A helical surface that mixes greasy and charged side chains asks two things of a binder: cover the hydrocarbon, and leave no buried charge without a partner. Here that surface belongs to a DUF3791 domain-containing protein from Eubacteriales, and the binder is an antibody Fv. Nothing was made or tested, so all structures and binding effects are predictions.

Target: MRKDAKQYMLSVVETIIKKYNLSEIESYRLVKYSFLYDSLVKFPDETFHDDIETNADIIYGDYISENLLKM

Starting Fv: VH: QVQLPESGPRLVKPSETLSLTCSVSGESTLNDDYEWTWIRQHPGKGLEWIGNIIYTGRTVYSPSLKTRLTISIDTSKNQFYLRLNSATAADTAVYYCARLSPPSGLFGYFHLRIDVWGQGTTVTVSS VL: DIVMTQSPLSLPVTPGEPASISCRSSQSLLTSKGKNPLDWYLQKPGQSPQLLIYLASNRFSGVPDRFSGSGSGTYFTLKISRVEAEDVGVYYCMQNLVFPYTFGQGTKVEIK

Predicted complex (target, then binder):
């Protein structure tokens, strides 16, 4: 992954940590194993146009939907 | 071949800091596919997970150890470290460093398995 | 914390015969994607643990096919179809669904 794409990924991780109070490792895993990671590998310049907080919200929303089904 | 030798003092006095190094060879700690972990095994007992670290320096700790525990990483030396403050006899164990890897083609966090273990190092906490 | 409970804790075996070890979790490990984050490890005498089975039923690379894992939710089984002398050691289940990761107490398999 390009260095700037990795910085974008880590910014999404930081937003999840701050906004949703998830642990650092859990927040990292959510982004690392998301479709956003694939977009950053394949289409980084296009992906940079997407809002960091919007991507954080989508990724966290998917996580919550999966975990609510377990509850 | 990936190898994870542990090193550090074998004897630690009560109240002192238990300090260990894991030296990684055959794989880079900068590889963002992997996480790095410490696990210990108490005498005559089972395995206890201590914590994980990734290349950014972010960690997660066992809640039972969190207040005394620091795990750190130096990717330029390809090493990661365990520090456990205020050691007691209950910290006597064999300490393993290990690698966590994802299964191929699967999504989701918490699915990482421990695919490489160090040889283990015994630490005794005694007067 | 998820408590993992293994049974039996000691399992004497005769080579060539089957063996079965169970692992029960205090909470369901089944994810919304139909996976069970439950691994099995073997620690042979004088060695570090080694991965046998991941996600309840997948054999790790190089693990003989006499080892099989099954189960879902709160109950899991490791089976050895024909025990060999090299299979002696302590078997551990581990859940990696949530932190803290937790292990079963271990099952010591030994030749009678």
């Amino acid at each position: 992954m390009r260095k700037d794409a990795k910085q974008y990924m880590l910014s999404v991780v930081e937003t999840i940590i701050k906004k949703y109070n998830l642990s650092e490792i859990e927040s990292y895993r959510l982004v690392k194993y998301s479709f956003l990671y694939d977009s950053l590998v394949k289409f980084p310049d296009e992906t940079f146009h997407d809002d960091i907080e919007t991507n954080a919200d989508i990724i966290y929303g998917d996580y919550i939907s999966e975990n609510l089904l377990k509850m | 071949q990936v190898q994870l030798p542990e090193s550090g003092p074998r004897l630690v006095k009560p109240s002192e800091t238990l300090s260990l190094t894991c030296s990684v060879s055959g794989e880079s700690t900068l590889n963002d596919d992997y996480e790095w972990t410490w696990i210990r095994q108490h005498p005559g007992k089972g395995l206890e997970w201590i914590g994980n670290i990734i290349y950014t320096g972010r960690t997660v700790y066992s809640p039972s150890l969190k207040t005394r525990l620091t795990i750190s990483i130096d990717t330029s030396k390809n090493q990661f470290y365990l520090r456990l403050n205020s050691a007691t006899a209950a910290d006597t164990a064999v300490y393993y460093c290990a690698r966590l890897s994802p299964p191929s083609g699967l999504f989701g966090y918490f699915h990482l398995r421990i695919d490489v273990w160090g040889q283990g190092t015994t630490v005794t906490v005694s007067s | 914390d998820i408590v993992m409970t293994q049974s039996p804790l000691s399992l004497p075996v005769t080579p060539g015969e089957p063996a079965s070890i169970s692992c029960r979790s205090s909470q369901s490990l089944l994810t919304s994607k139909g996976k069970n984050p439950l691994d099995w490890y073997l620690q042979k005498p004088g060695q570090s643990p080694q991965l046998l089975i991941y996600l309840a039923s997948n054999r790790f690379s190089g693990v003989p096919d006499r080892f099989s894992g099954s189960g879902s939710g709160t109950y899991f089984t490791l089976k050895i179809s024909r025990v060999e002398a090299e299979d002696v050691g302590v078997y551990y289940c581990m859940q990696n669904l949530v932190f803290p990761y937790t292990f079963g107490q271990g099952t010591k398999v030994e030749i009678k």

Numbering is sequential along each chain. Binder residues are marked heavy-chain or light-chain; unmarked ones are the target's.

Round 1 pairs heavy-chain E35→I with light-chain L30→E. The heavy-chain glutamate forms a salt bridge with R29, and the leucine grazes K70. When you put both into the binder, predicted affinity falls sharply, so the start remains the running best. No reliable pose emerges. Stripping R29 of its counter-charge is a plausible cause, though neither substitution is tested alone.

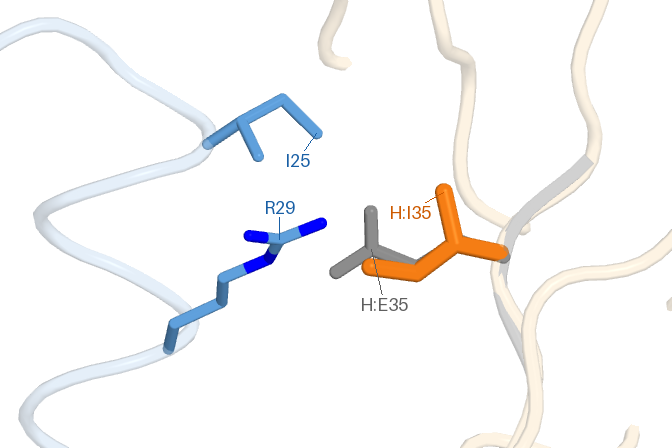
Heavy-chain E35→I laid onto the earlier pose near I25 and R29, with the old side chain gray, the new one orange and the target blue. Here and below, any dashes link polar atoms that lie close in one sampled model; a bond that most other predictions lack is treated as absent in the text.

Round 2 makes heavy-chain L106→G, at a CDR-H3 position with no lasting target contact. Against the running best, modelled binding is a tie, and the leucine stays. Glycine touches nothing either, and losing light-chain S32's packing against L69 seems to cost little.

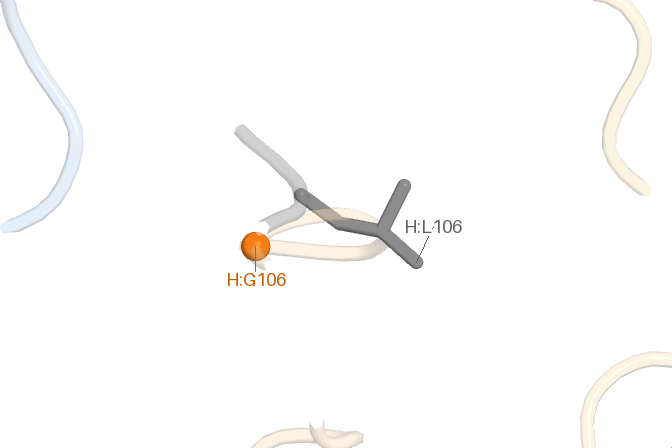
Heavy-chain L106→G, with no target residue close enough to draw.

Round 3 tries heavy-chain T59→F in CDR-H2, where threonine only brushes E24 and I25. With this substitution, predicted affinity climbs, giving a new running best. Phenylalanine brushes the same residues just as lightly, so the contacts don't explain the gain.

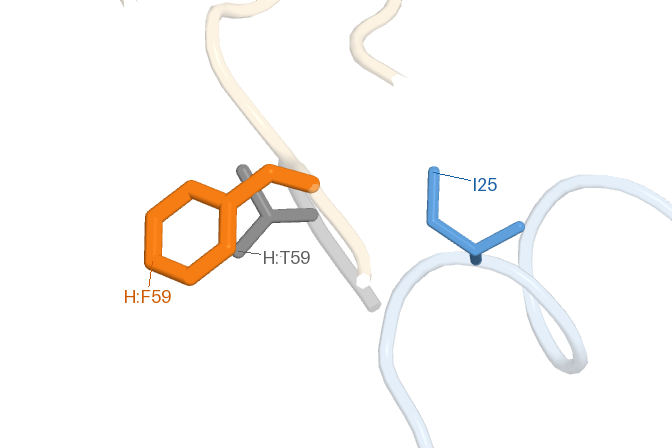
Heavy-chain T59→F beside I25.

Round 4 is heavy-chain T56→Y, replacing a threonine that rests against L10. We'd expect this variant to bind far more weakly than the running best, and it is dropped. It has no dependable pose; the ring may be too large for the space beside the helix.

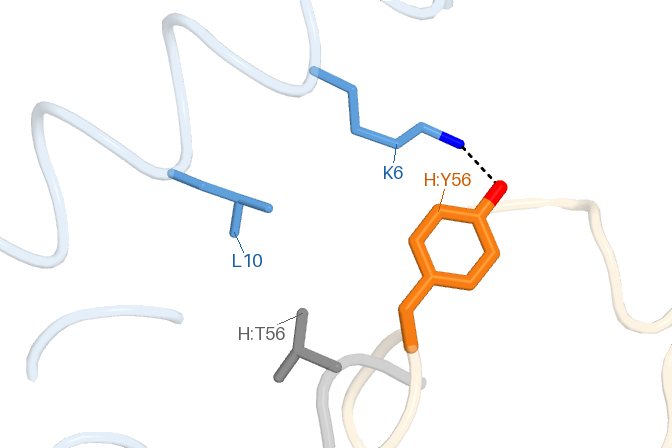
Heavy-chain T56→Y near K6 and L10.

Round 5 combines heavy-chain D32→F and light-chain S32→K. The aspartate, in CDR-H1, has a salt bridge to K32 and backbone hydrogen bonds with Y28 and K32. The serine sits against E66 and hydrogen-bonds to its backbone. If we introduce both, we see looser predicted binding, and neither is kept. The pose is uncertain, and either lost polar contact could be responsible.

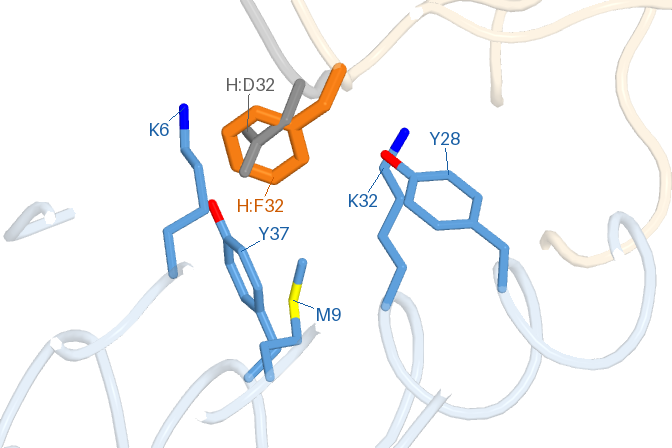
Heavy-chain D32→F among K6, M9, Y28, K32 and Y37.

Round 6 makes heavy-chain R58→K. This CDR-H2 arginine forms salt bridges with E14 and E24 and lies against I17 and E24. With lysine in the binder, predicted affinity holds, and the running best stands. Lysine keeps the E14 bridge and the packing, adds V13 and loses the E24 bridge, which suggests that bridge is dispensable.

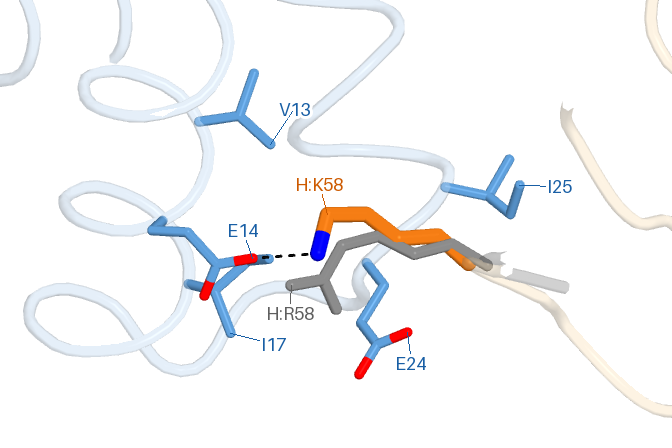
Heavy-chain R58→K with V13, E14, I17, E24 and I25.

Round 7 tries heavy-chain V60→I, where valine touches I25. The computed comparison with the running best is a draw, so valine stays. Isoleucine meets the same residue, its extra carbon apparently finding little more to cover.

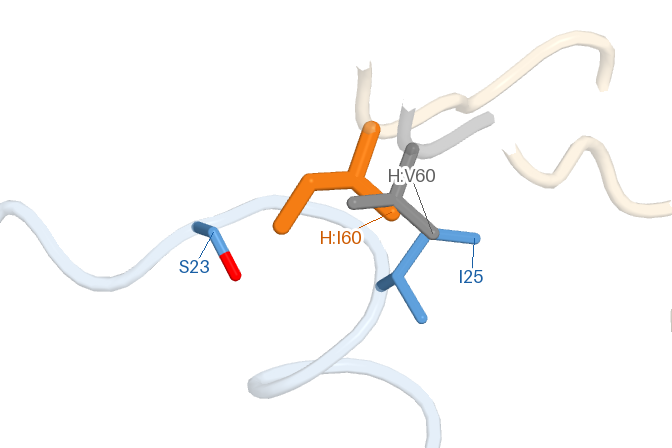
Heavy-chain V60→I beside S23 and I25.

Round 8 makes heavy-chain R58→Y, again replacing the arginine that bridges E14 and E24. Here modelled affinity climbs steeply, and the variant becomes the running best. Tyrosine packs against V13, I17, E24, I25 and Y28 while hydrogen-bonding to E14. Nearby, heavy-chain E35 gains contact with I25, and heavy-chain F59 a backbone hydrogen bond with E24. The glutamates flank a largely hydrophobic patch, and covering it with a ring seems worth more than pairing their charges.

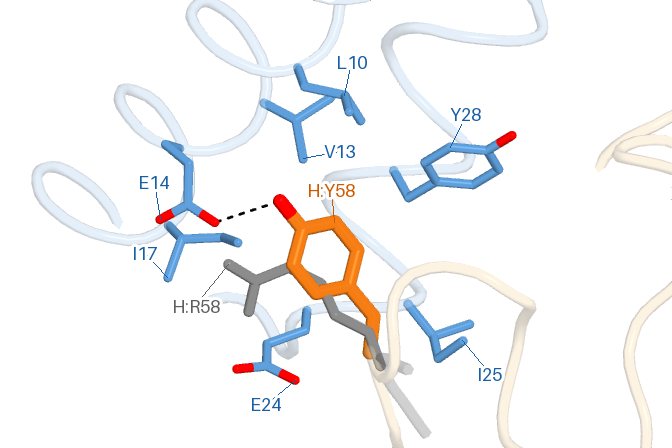
Heavy-chain R58→Y among L10, V13, E14, I17, E24, I25 and Y28.

Round 9 is heavy-chain Y109→K, at a CDR-H3 tyrosine leaning on Y33. We'd expect binding on par with the running best's, and the tyrosine is retained. Lysine also lies against Y33, although heavy-chain L112 loses touch with R29. A long aliphatic stem can apparently stand in for the ring.

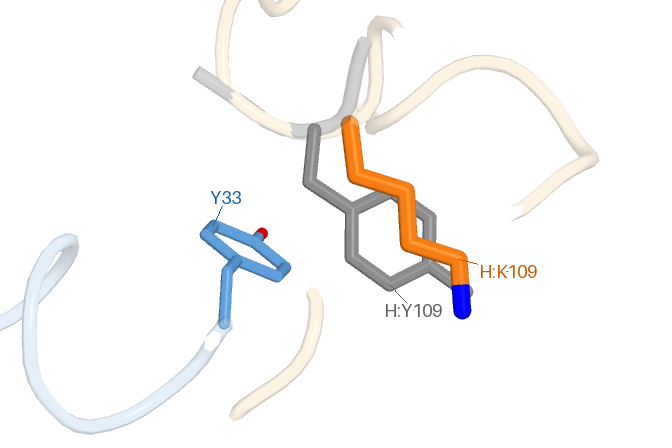
Heavy-chain Y109→K against Y33.

Round 10 joins heavy-chain I54→V and L100→I. The isoleucine contacts I25 and Y28, while the leucine skims R29. Introducing both gives steady predicted binding, and neither carries forward. Valine keeps both partners, perhaps all this position needs. The new isoleucine makes no stable contact, and light-chain F99 comes away from R29.

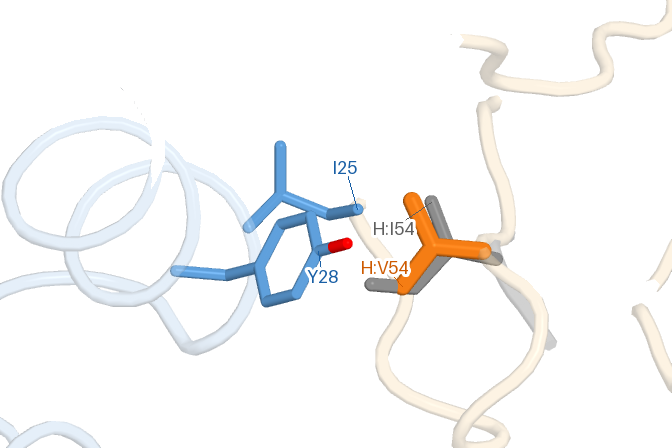
Heavy-chain I54→V with I25 and Y28.

Round 11 brings heavy-chain I53→L and F110→R. The isoleucine has no regular target contact; the phenylalanine packs against R29, L30 and Y33, with a backbone hydrogen bond to R29. With these in the binder, predicted affinity falls a long way, and both are discarded. Arginine reaches E66 for a salt bridge but stops packing against R29. The pose shifts, and despite new contacts elsewhere, heavy-chain D32 and D33 lose their bridges to K32. Losing the ring may be the trouble, though the leucine, still out of contact, could distort CDR-H2.

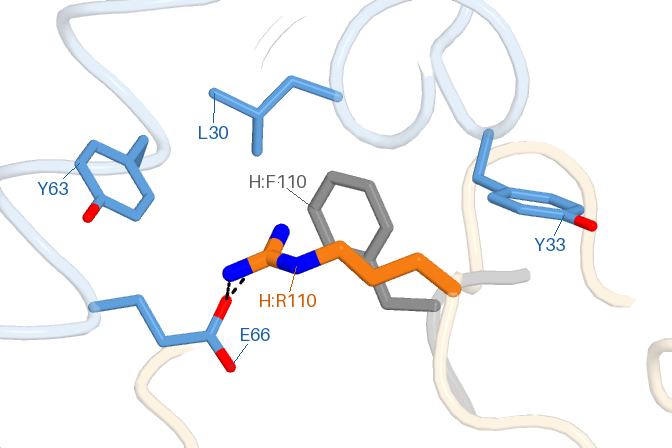
Heavy-chain F110→R, with the old binder laid onto the new pose, near L30, Y33, Y63 and E66.

Round 12 pairs heavy-chain Y109→R and L112→Y, whose old side chains touch Y33 and R29 respectively. In modelled binding, the advantage goes to the variant, which takes over as running best. Arginine lies against Y33 and hydrogen-bonds to its backbone. The new tyrosine packs against R29 and Y33 and also hydrogen-bonds to Y33. Together, this fuller grip seems to outweigh the loss of the K32 salt bridges from heavy-chain D32 and D33.

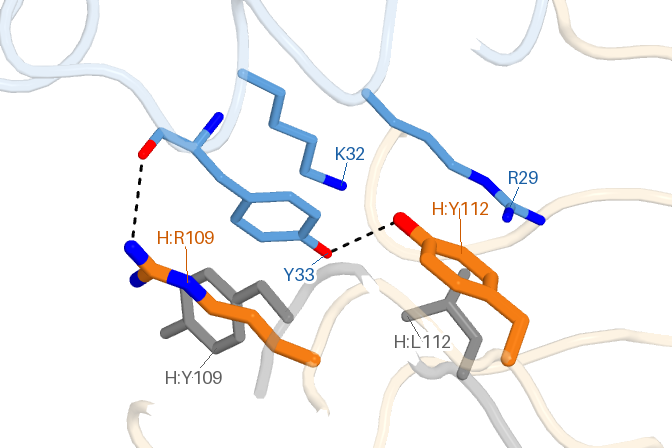
Heavy-chain Y109→R and L112→Y around R29, K32 and Y33.

Round 13 makes heavy-chain Y58→W and F59→T, the latter restoring the starting residue. The tyrosine covers V13, E14, I17, E24 and Y28 and hydrogen-bonds to E14; the phenylalanine meets E24 through packing and a backbone hydrogen bond. With both substitutions, predicted affinity climbs, and this is the new running best. Tryptophan gives up E14 but reaches L10. Threonine keeps the backbone bond, adds another hydrogen bond to E24 and pairs backbone to backbone with I25. Heavy-chain Y55 trades Y28 for K6. Broader hydrophobic cover and the new bonds may both contribute.

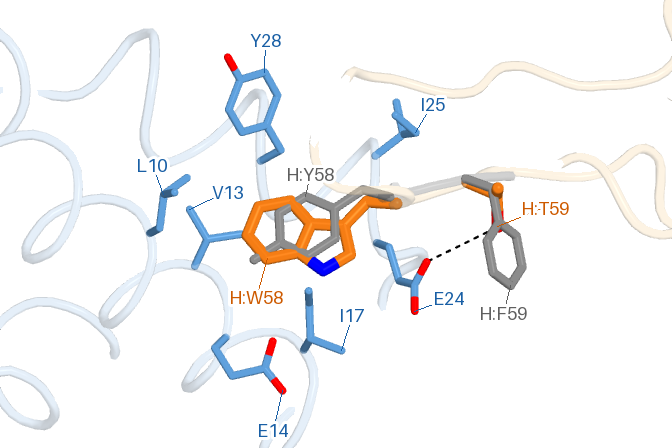
Heavy-chain Y58→W and F59→T with L10, V13, E14, I17, E24, I25 and Y28.

Round 14 tests heavy-chain I54→V alone, at the isoleucine touching I25 and Y28. We'd expect binding level with the running best's, so isoleucine stays. Valine again holds both contacts, suggesting either branched side chain fits.

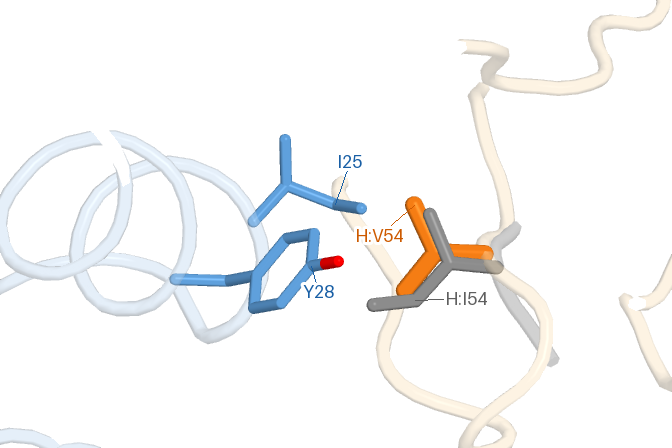
Heavy-chain I54→V, on its own, beside I25 and Y28.

Round 15 combines heavy-chain T59→S and F110→Y. The threonine hydrogen-bonds with E24 and I25, and the phenylalanine sits on R29, L30 and Y33. If we introduce the pair, predicted binding is steady, and the running best is unchanged. Serine keeps only the backbone bond with E24. Tyrosine retains Y33 and the backbone bond to R29, but swaps packing on R29 and L30 for L68, L69 and M71. Gains and losses may cancel.

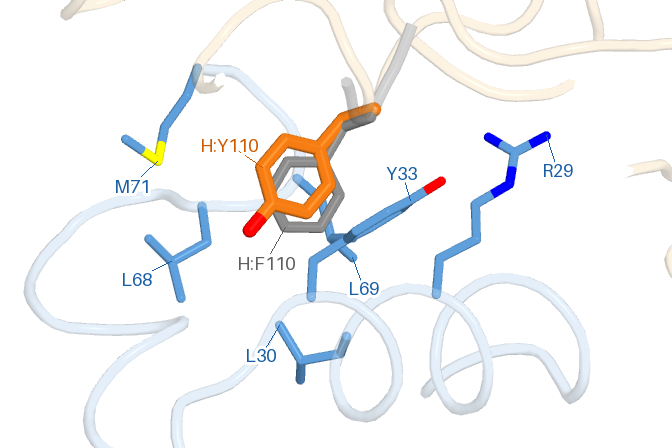
Heavy-chain F110→Y among R29, L30, Y33, L68, L69 and M71.

The best design overall comes from round 13. It differs from the start by heavy-chain R58→W, Y109→R and L112→Y, and is predicted to bind far better, with a confidently modelled interface.

Final Fv: VH: QVQLPESGPRLVKPSETLSLTCSVSGESTLNDDYEWTWIRQHPGKGLEWIGNIIYTGWTVYSPSLKTRLTISIDTSKNQFYLRLNSATAADTAVYYCARLSPPSGLFGRFHYRIDVWGQGTTVTVSS VL: DIVMTQSPLSLPVTPGEPASISCRSSQSLLTSKGKNPLDWYLQKPGQSPQLLIYLASNRFSGVPDRFSGSGSGTYFTLKISRVEAEDVGVYYCMQNLVFPYTFGQGTKVEIK

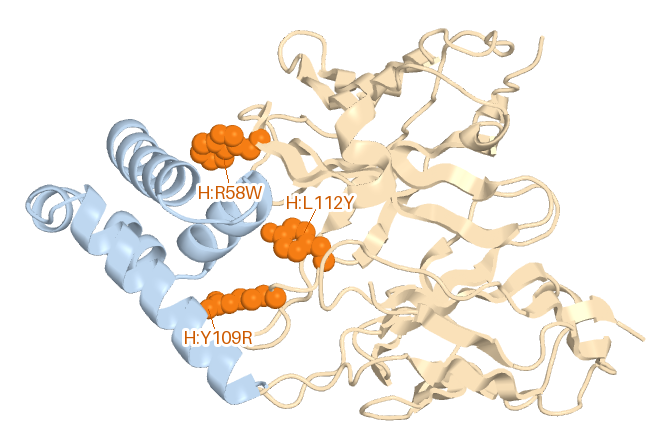
The final complex, target pale blue and binder pale orange, with side chains that differ from the start as orange spheres.

The predictions most clearly favor a large aromatic at heavy-chain 58, over the patch formed by L10, V13, I17 and Y28. Around it, they favor branched hydrophobics at heavy-chain 54 and 60 against I25, and a compact residue at heavy-chain 56. Threonine at heavy-chain 59 suits the tryptophan, hydrogen-bonding with E24 and I25.

Around R29 and Y33, they favor rings at heavy-chain 110 and 112, with arginine at heavy-chain 109 reaching the backbone of Y33. Heavy-chain E35 supplies R29's counter-charge, while light-chain F99 packs against that arginine and light-chain Y101 hydrogen-bonds to it. Heavy-chain D32 ends up bridging K6.

They argue against a bulky ring at heavy-chain 56. Less firmly, because these substitutions came in pairs, they disfavor hydrophobic replacements for heavy-chain D32 or E35, and trading the ring at heavy-chain 110 for a charge.